Side-chain changes in a minibinder directed at a Paenibacillus VOC domain-containing protein

The surface covered by the binder lay along one exposed helix of the target, a VOC domain-containing protein from Paenibacillus, and extended to the flanking loops, a nearby strand and the end of a second helix. The binder was a helical miniprotein of 92 residues. All complexes were modelled, and every binding outcome was a prediction drawn from them rather than a measurement.

Target sequence: MAQKLTGQFGIMLRVRDLEQASSWYCLHLGFTLGPHDFHDFAELHINGRNVLHLLKSDGSTPMTEPNFGLYVNDAESLHKSLKESGVKVTDMIRRSDHAEFFVTDPDGNTLGLTQWF

Starting binder sequence: MSEEEFKARVRERGLELYAKYADSEIGTYPVALVLLYVTNGDMGVVRMSDEELEAFVAEKAKRKEPSEEELRKGFEAARELRDYVRELLAAS

Co-folded model of the target and the binder:
Amino acid sequence: MAQKLTGQFGIMLRVRDLEQASSWYCLHLGFTLGPHDFHDFAELHINGRNVLHLLKSDGSTPMTEPNFGLYVNDAESLHKSLKESGVKVTDMIRRSDHAEFFVTDPDGNTLGLTQWF
Amino acid sequence: MSEEEFKARVRERGLELYAKYADSEIGTYPVALVLLYVTNGDMGVVRMSDEELEAFVAEKAKRKEPSEEELRKGFEAARELRDYVRELLAAS
């Protein structure tokens, strides 16, 4: 009987405070909270699917160079909203087929936000 | 309204309030917490009286040792979002 990957995933990010980080991602990036135990982990969902798997760490090791990005339907609007809320974002990079920027969470994790045209 | 539309409206208001109190961590964190609980289906915070909500904010902020003014700002921010959620539920 062959073992195979199920196609489900969760990008693991380490955070110092799971409740605080979960609230940050839900407020600023529109995630919803899935299964969780704020002493150990939290799943953050988009459209009912697991996308992020936050892990509690007392000595957070941030992903300062992003290895993943998420797609957004209106990168200009999201960028403006994040800046107005005081969230750390890079300038928008605009190309003929996409626009993208990077956002940094309270623990220093960085992720890309990309709109494809 | 659908569940997804309800969550989106609550989040939009939460972002407005977060920006309104952006120069105070104690003012902004309770907004994010109210949003987290409401969008996860935990309506306990919506049913809290002003006094219960004030105590909730104080408990969540206590390790930051906030001043009275900081606590007042946090309570005001949380109350504004709670009241908005109440309005949405009453209109549906």

In the starting model, R11 on the binder's first helix hydrogen-bonded to the backbone of target C26, L27 and H28, while binder L15 and Y18 lay against target L27. The binder's second helix ran along target E19 to L27 and reached target L33. From its fourth helix, K60 and R63 formed salt bridges with target E19 and D17, respectively. Each trial mutated the best binder so far, called the working design, and was judged against it.

Trial 1 tested L36F, which was predicted to be harmful for binding to the target. On the binder's second helix, leucine had rested against target S22, S23, C26 and L33. Phenylalanine added target F38, and binder N40 gained a hydrogen bond, but binder R11 lost target C26 and G30, and binder A32 lost target S23. The ring may have shifted the binder's seating. Leucine was retained.

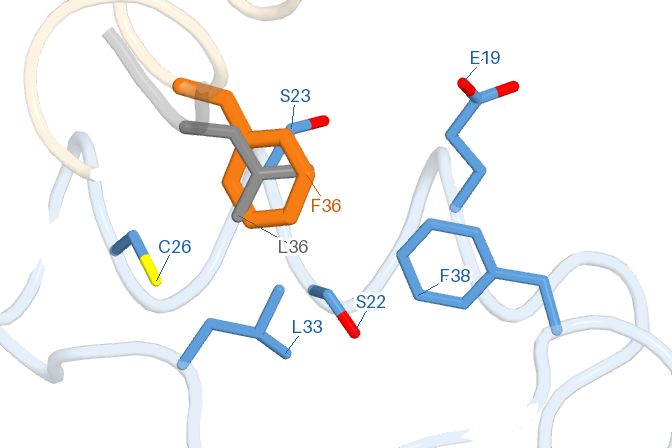
L36F near target S22, S23, C26, L33 and F38, with the old side chain in gray, the new one in orange and target residues in blue. Here and below, any dashes link polar atoms that lie close in one sampled model; the text follows the consensus of the predictions, so the two can differ.

In trial 2, A22R pushed predicted binding upward. Alanine, in the loop after the binder's first helix, had made no stable contact. Arginine reached the backbone of target E84 with a hydrogen bond, suggesting that a long donor side chain could secure this edge of the site. A22R entered the working design.

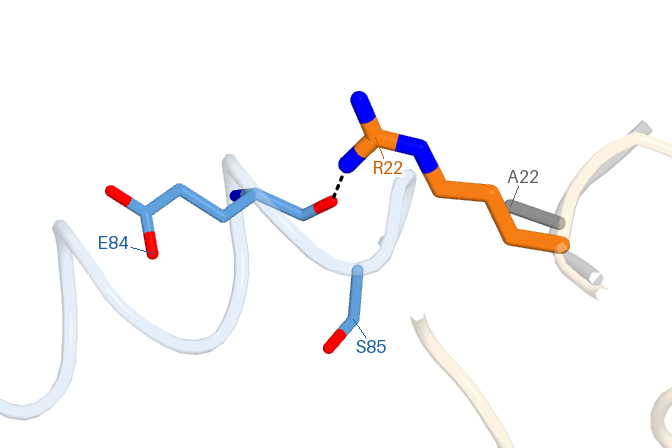
A22R with target E84 and S85.

In trial 3, E25D was predicted to preserve affinity compared with the working design. Glutamate, early in the second helix, only grazed target Q20, and the shorter aspartate had no lasting contact, so there was apparently little to lose. The mutation was not kept.

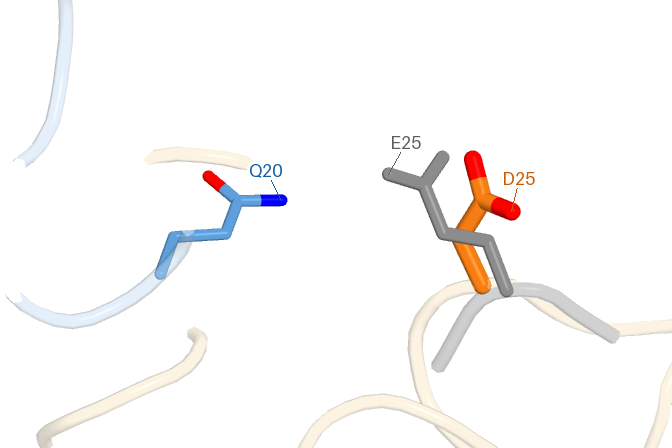
E25D with target Q20.

Trial 4, Y37A, was likely a large setback for modelled binding. This second-helix tyrosine had hydrogen-bonded to target E19, whereas alanine engaged nothing. A hydroxyl held out on a rigid ring suits a carboxylate, although removing both at once left their separate contributions unresolved. Tyrosine stayed.

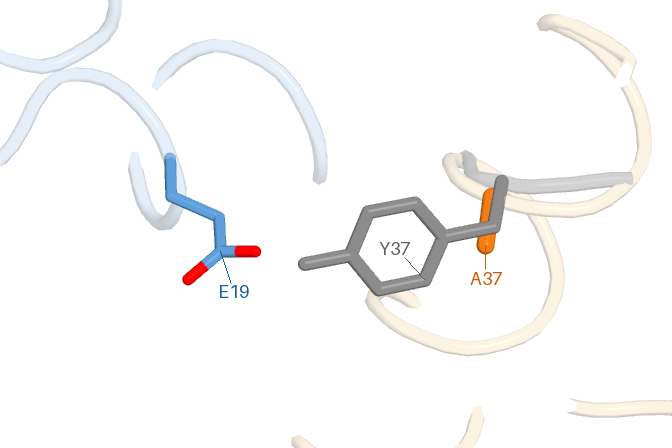
Y37A with target E19.

Trial 5 combined D23E and A32P, and computed binding improved relative to the working design. Binder loop position 23 had no persistent contact before or after. In the second helix, proline lay against target S23 and L27 just as alanine had, while binder L36 lost touch with target C26. These contacts did not explain the gain, and neither mutation could be credited alone. Both were carried forward.

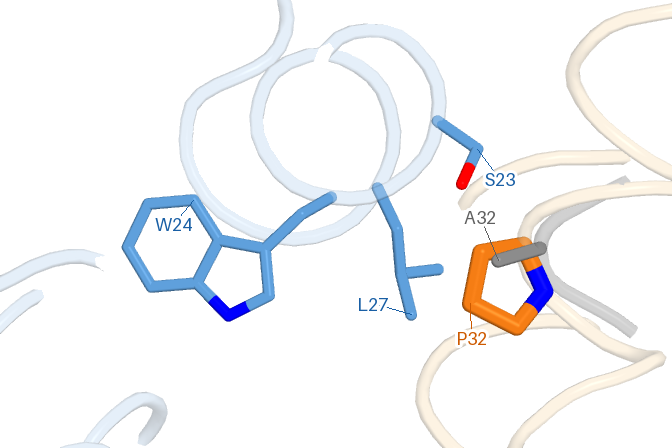
A32P with target S23, W24 and L27.

Trial 6 returned to L36F in the updated working design, where it was predicted to be very harmful for binding. Leucine here already reached target S22, S23, L33 and F38, so the ring added only C26. Binder R11 gained contact with target L27 but lost G30 and its hydrogen bond to H28, and binder Y37 no longer lay against target E19. Extra bulk again seemed to disturb other parts of the interface, and leucine remained.

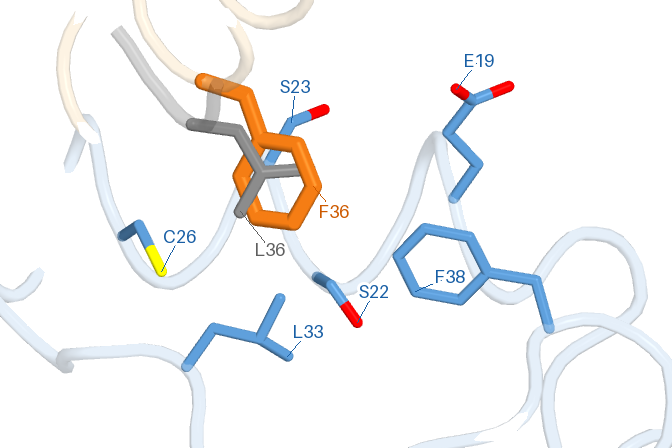
L36F with target E19, S22, S23, C26, L33 and F38.

In trial 7, L15N and R22H together pushed predicted binding sharply downward. Histidine kept the loop's hydrogen bond to target E84 and also met S85. Asparagine, however, scarcely reached target L27, and binder R11 lost its hydrogen bonds to the target backbone. Replacing a hydrophobic side chain with a polar one may have loosened the first helix, but the mutations were not tested separately. Both were discarded.

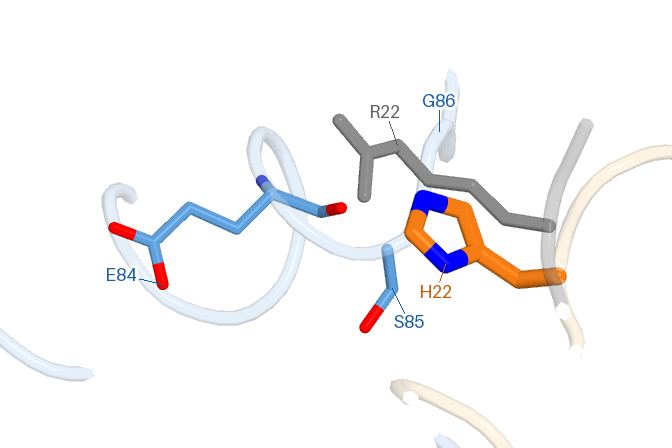
R22H with target E84, S85 and G86.

In trial 8, R11N with L15F was predicted to reduce affinity greatly compared with the working design. Phenylalanine still touched target L27, but asparagine replaced none of arginine's contacts with target C26, L27, H28 and G30, and binder L35 parted from target L27. Backbone carbonyls exposed at the end of a helix are good partners for arginine, and asparagine was probably too short to reach them. Any effect of L15F could not be separated, and neither mutation was kept.

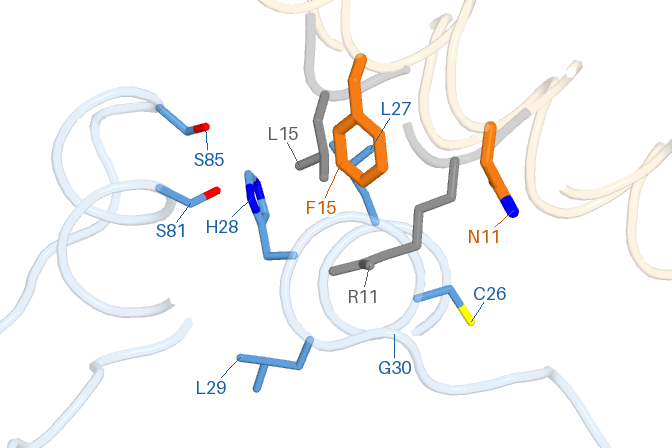
R11N and L15F with target C26 through G30, S81 and S85.

Trial 9, G14D, was likely a major setback for computed affinity. Glycine in the first helix had only skimmed target L27, whereas aspartate pressed against it. The added contact put a charged group beside a hydrophobic side chain, probably where there was little room. Glycine was retained.

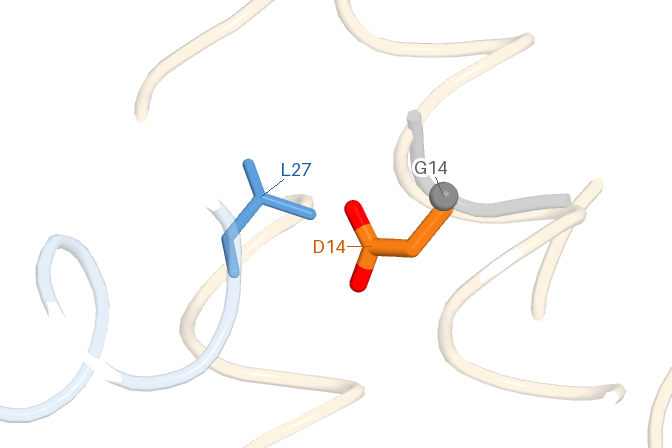
G14D with target L27.

Trial 10 paired P32H with L35F, and computed binding weakened relative to the working design. Histidine kept proline's contacts with target S23 and L27, added W24 and hydrogen-bonded to H28. Phenylalanine, a turn further along the second helix, covered target C26 as well as L27. Binder R11, L15 and Y29 also gained contacts, although R11 left target G30. The fuller interface did not account for the decline, and the pair was set aside.

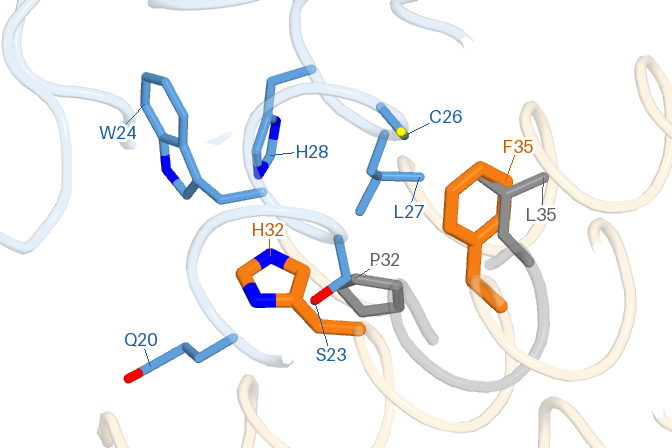
P32H and L35F with target S23, W24, C26, L27 and H28.

Trial 11 tested K60N, which was predicted to be harmful for binding to the target. The fourth-helix lysine had formed a salt bridge with target E19, which the short, neutral asparagine hardly reached. A new hydrogen bond from binder Y29 to target Q20 apparently did not make up for the lost charge pair. Lysine stayed.

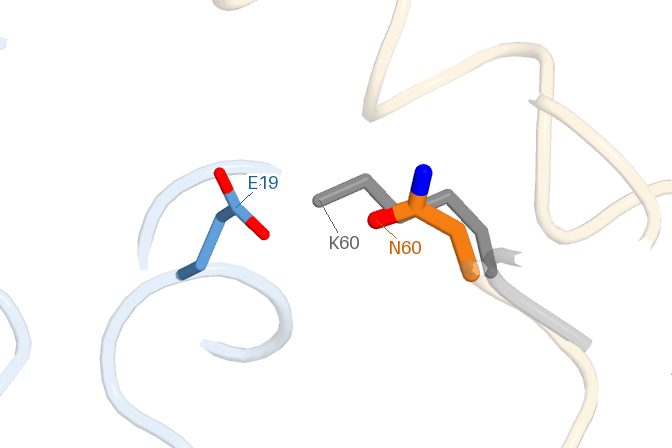
K60N with target E19.

In trial 12, R11V drove predicted binding steeply downward. Valine, whose side chain cannot donate hydrogen bonds, lost the links to the backbone of target C26, L27 and H28 and the contact with G30. Binder L35 again separated from target L27. This single mutation supported the inference that arginine anchored the binder at the end of the target helix, and it was not adopted.

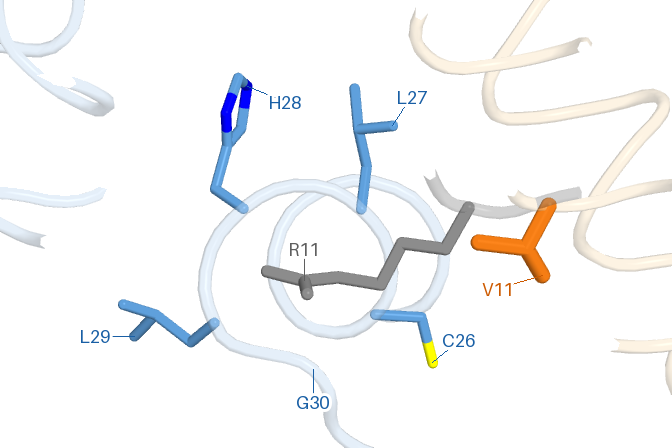
R11V with target C26 through G30.

In trial 13, K60Y was predicted to reduce affinity compared with the working design. Tyrosine gave up the salt bridge for glancing contact with target E19 and Q20. Since a small and a large neutral residue had both fared worse, positive charge was probably what mattered here. Lysine was again retained.

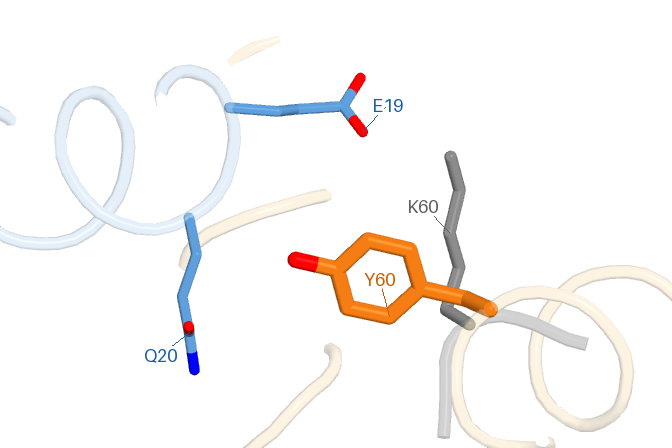
K60Y with target E19 and Q20.

Trial 14, L33E in the binder's second helix, was likely a setback for modelled binding. Leucine had lain against target E19. Glutamate did too, but brought a like charge close to it, and the ring of binder Y37 no longer rested on that residue. Repulsion between the carboxylates was a plausible cause, and leucine was kept.

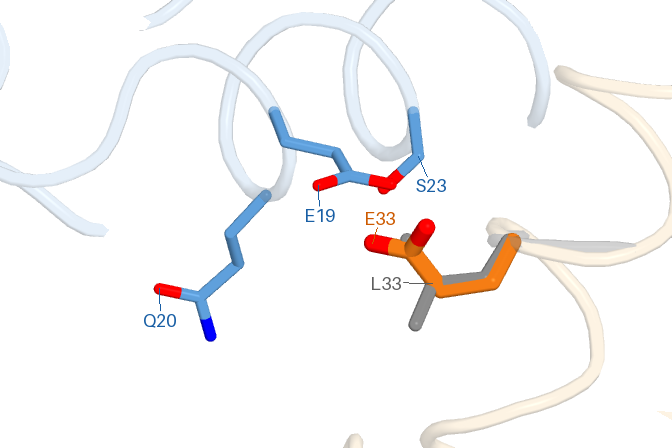
Binder L33E with target E19, Q20 and S23.

Trial 15 introduced E25K, and computed binding was essentially unchanged relative to the working design. Neither side chain held a contact with the target, which probably explained why this position tolerated charge reversal as well as shortening. Glutamate remained.

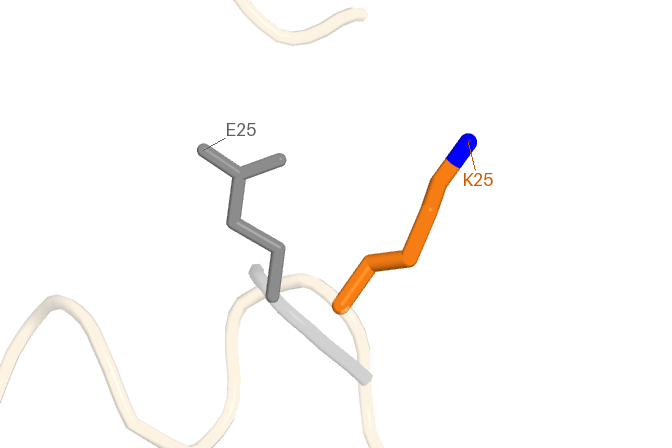
E25K, with no target residue near enough to be drawn.

Trial 16 combined L15F and Y37F, a pair predicted to be very harmful for binding. Leucine had covered target L27, and tyrosine had both touched and hydrogen-bonded to target E19. The mutant could not be placed reliably on the target, so its contacts were unknown. Loss of the hydroxyl, added bulk at binder position 15, or both might have been responsible. Neither change was retained.

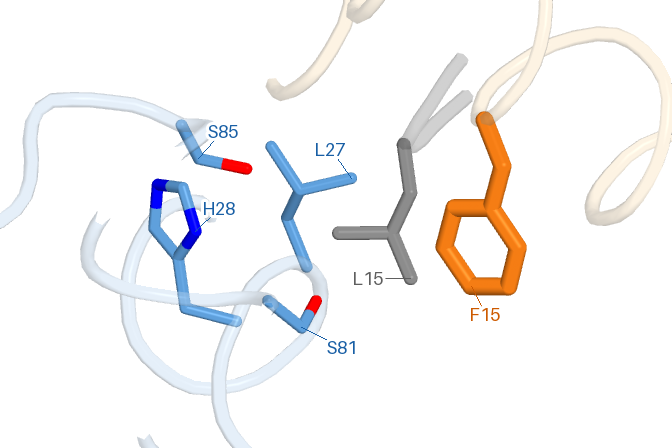
L15F with target L27, H28, S81 and S85.

In trial 17, G14Y pushed predicted binding far downward. Glycine had sat at the margin of target L27, and the tyrosine variant yielded no dependable model of the complex. Together with G14D, this suggested that the first helix passed too close to the target to accept a sizeable side chain here. Glycine stayed.

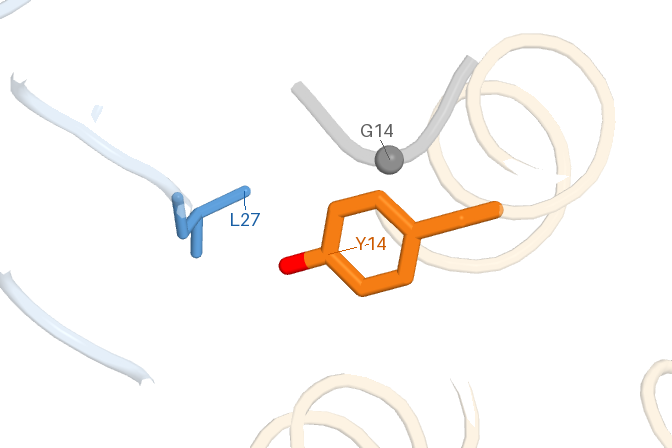
G14Y with target L27.

In trial 18, L35F alone was predicted to enhance affinity compared with the working design. Leucine had touched only target L27, while phenylalanine spanned C26 and L27. Binder R11 came to rest on target L27, binder L15 reached target H28, and binder Y29 gained a backbone hydrogen bond to target Q20. In exchange, R11 lost target C26 and G30, and binder L36 lost target S22. Broader cover of the hydrophobic patch plausibly outweighed these losses, and L35F was kept. The comparison also pointed to P32H as the liability in trial 10.

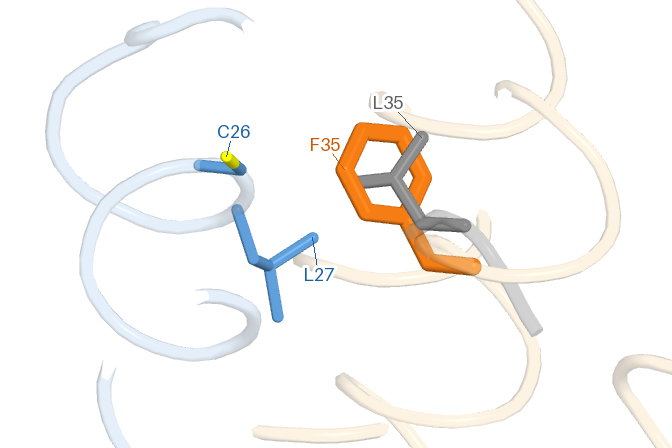
L35F with target C26 and L27.

The best design overall carried A22R, D23E, A32P and L35F. Its interface was modelled with confidence, and it was predicted to bind far better than the starting design.

Final binder sequence: MSEEEFKARVRERGLELYAKYRESEIGTYPVPLVFLYVTNGDMGVVRMSDEELEAFVAEKAKRKEPSEEELRKGFEAARELRDYVRELLAAS

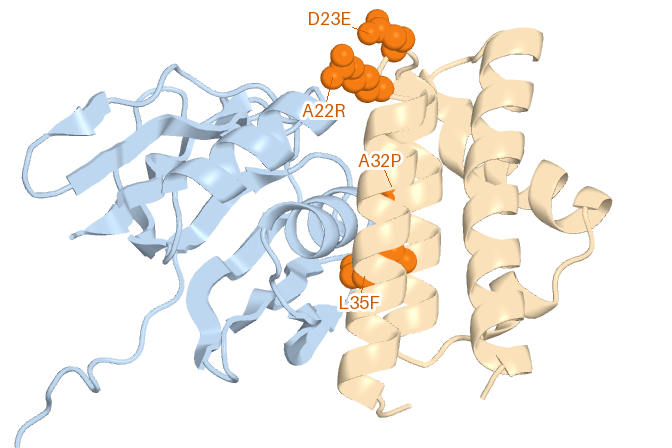
The whole final complex, with the target in pale blue, the binder in pale orange and the side chains changed from the start as orange spheres.

Taken together, the predictions favored a binder that surrounded target L27 with largely hydrophobic side chains, here L15, Y18, P32 and F35, with glycine at position 14 and leucine rather than phenylalanine at 36. Proline at 32 was favored only as tested alongside D23E. Toward one end of the site, the models preferred long hydrogen-bond donors for exposed backbone: binder R11 for target L27 and H28, and binder R22 for target E84. At the acidic end, target E19 was best served by binder Y37, a positive K60 and a nonpolar L33, while the neighbouring salt bridge from binder R63 went untested. Binder position 25 tolerated both substitutions tried. The predictions argued against shortening R11 or Y37, neutralizing K60, placing an acid beside target E19, and putting a charged or bulky residue at binder position 14 or histidine at 32, even where the change added contacts.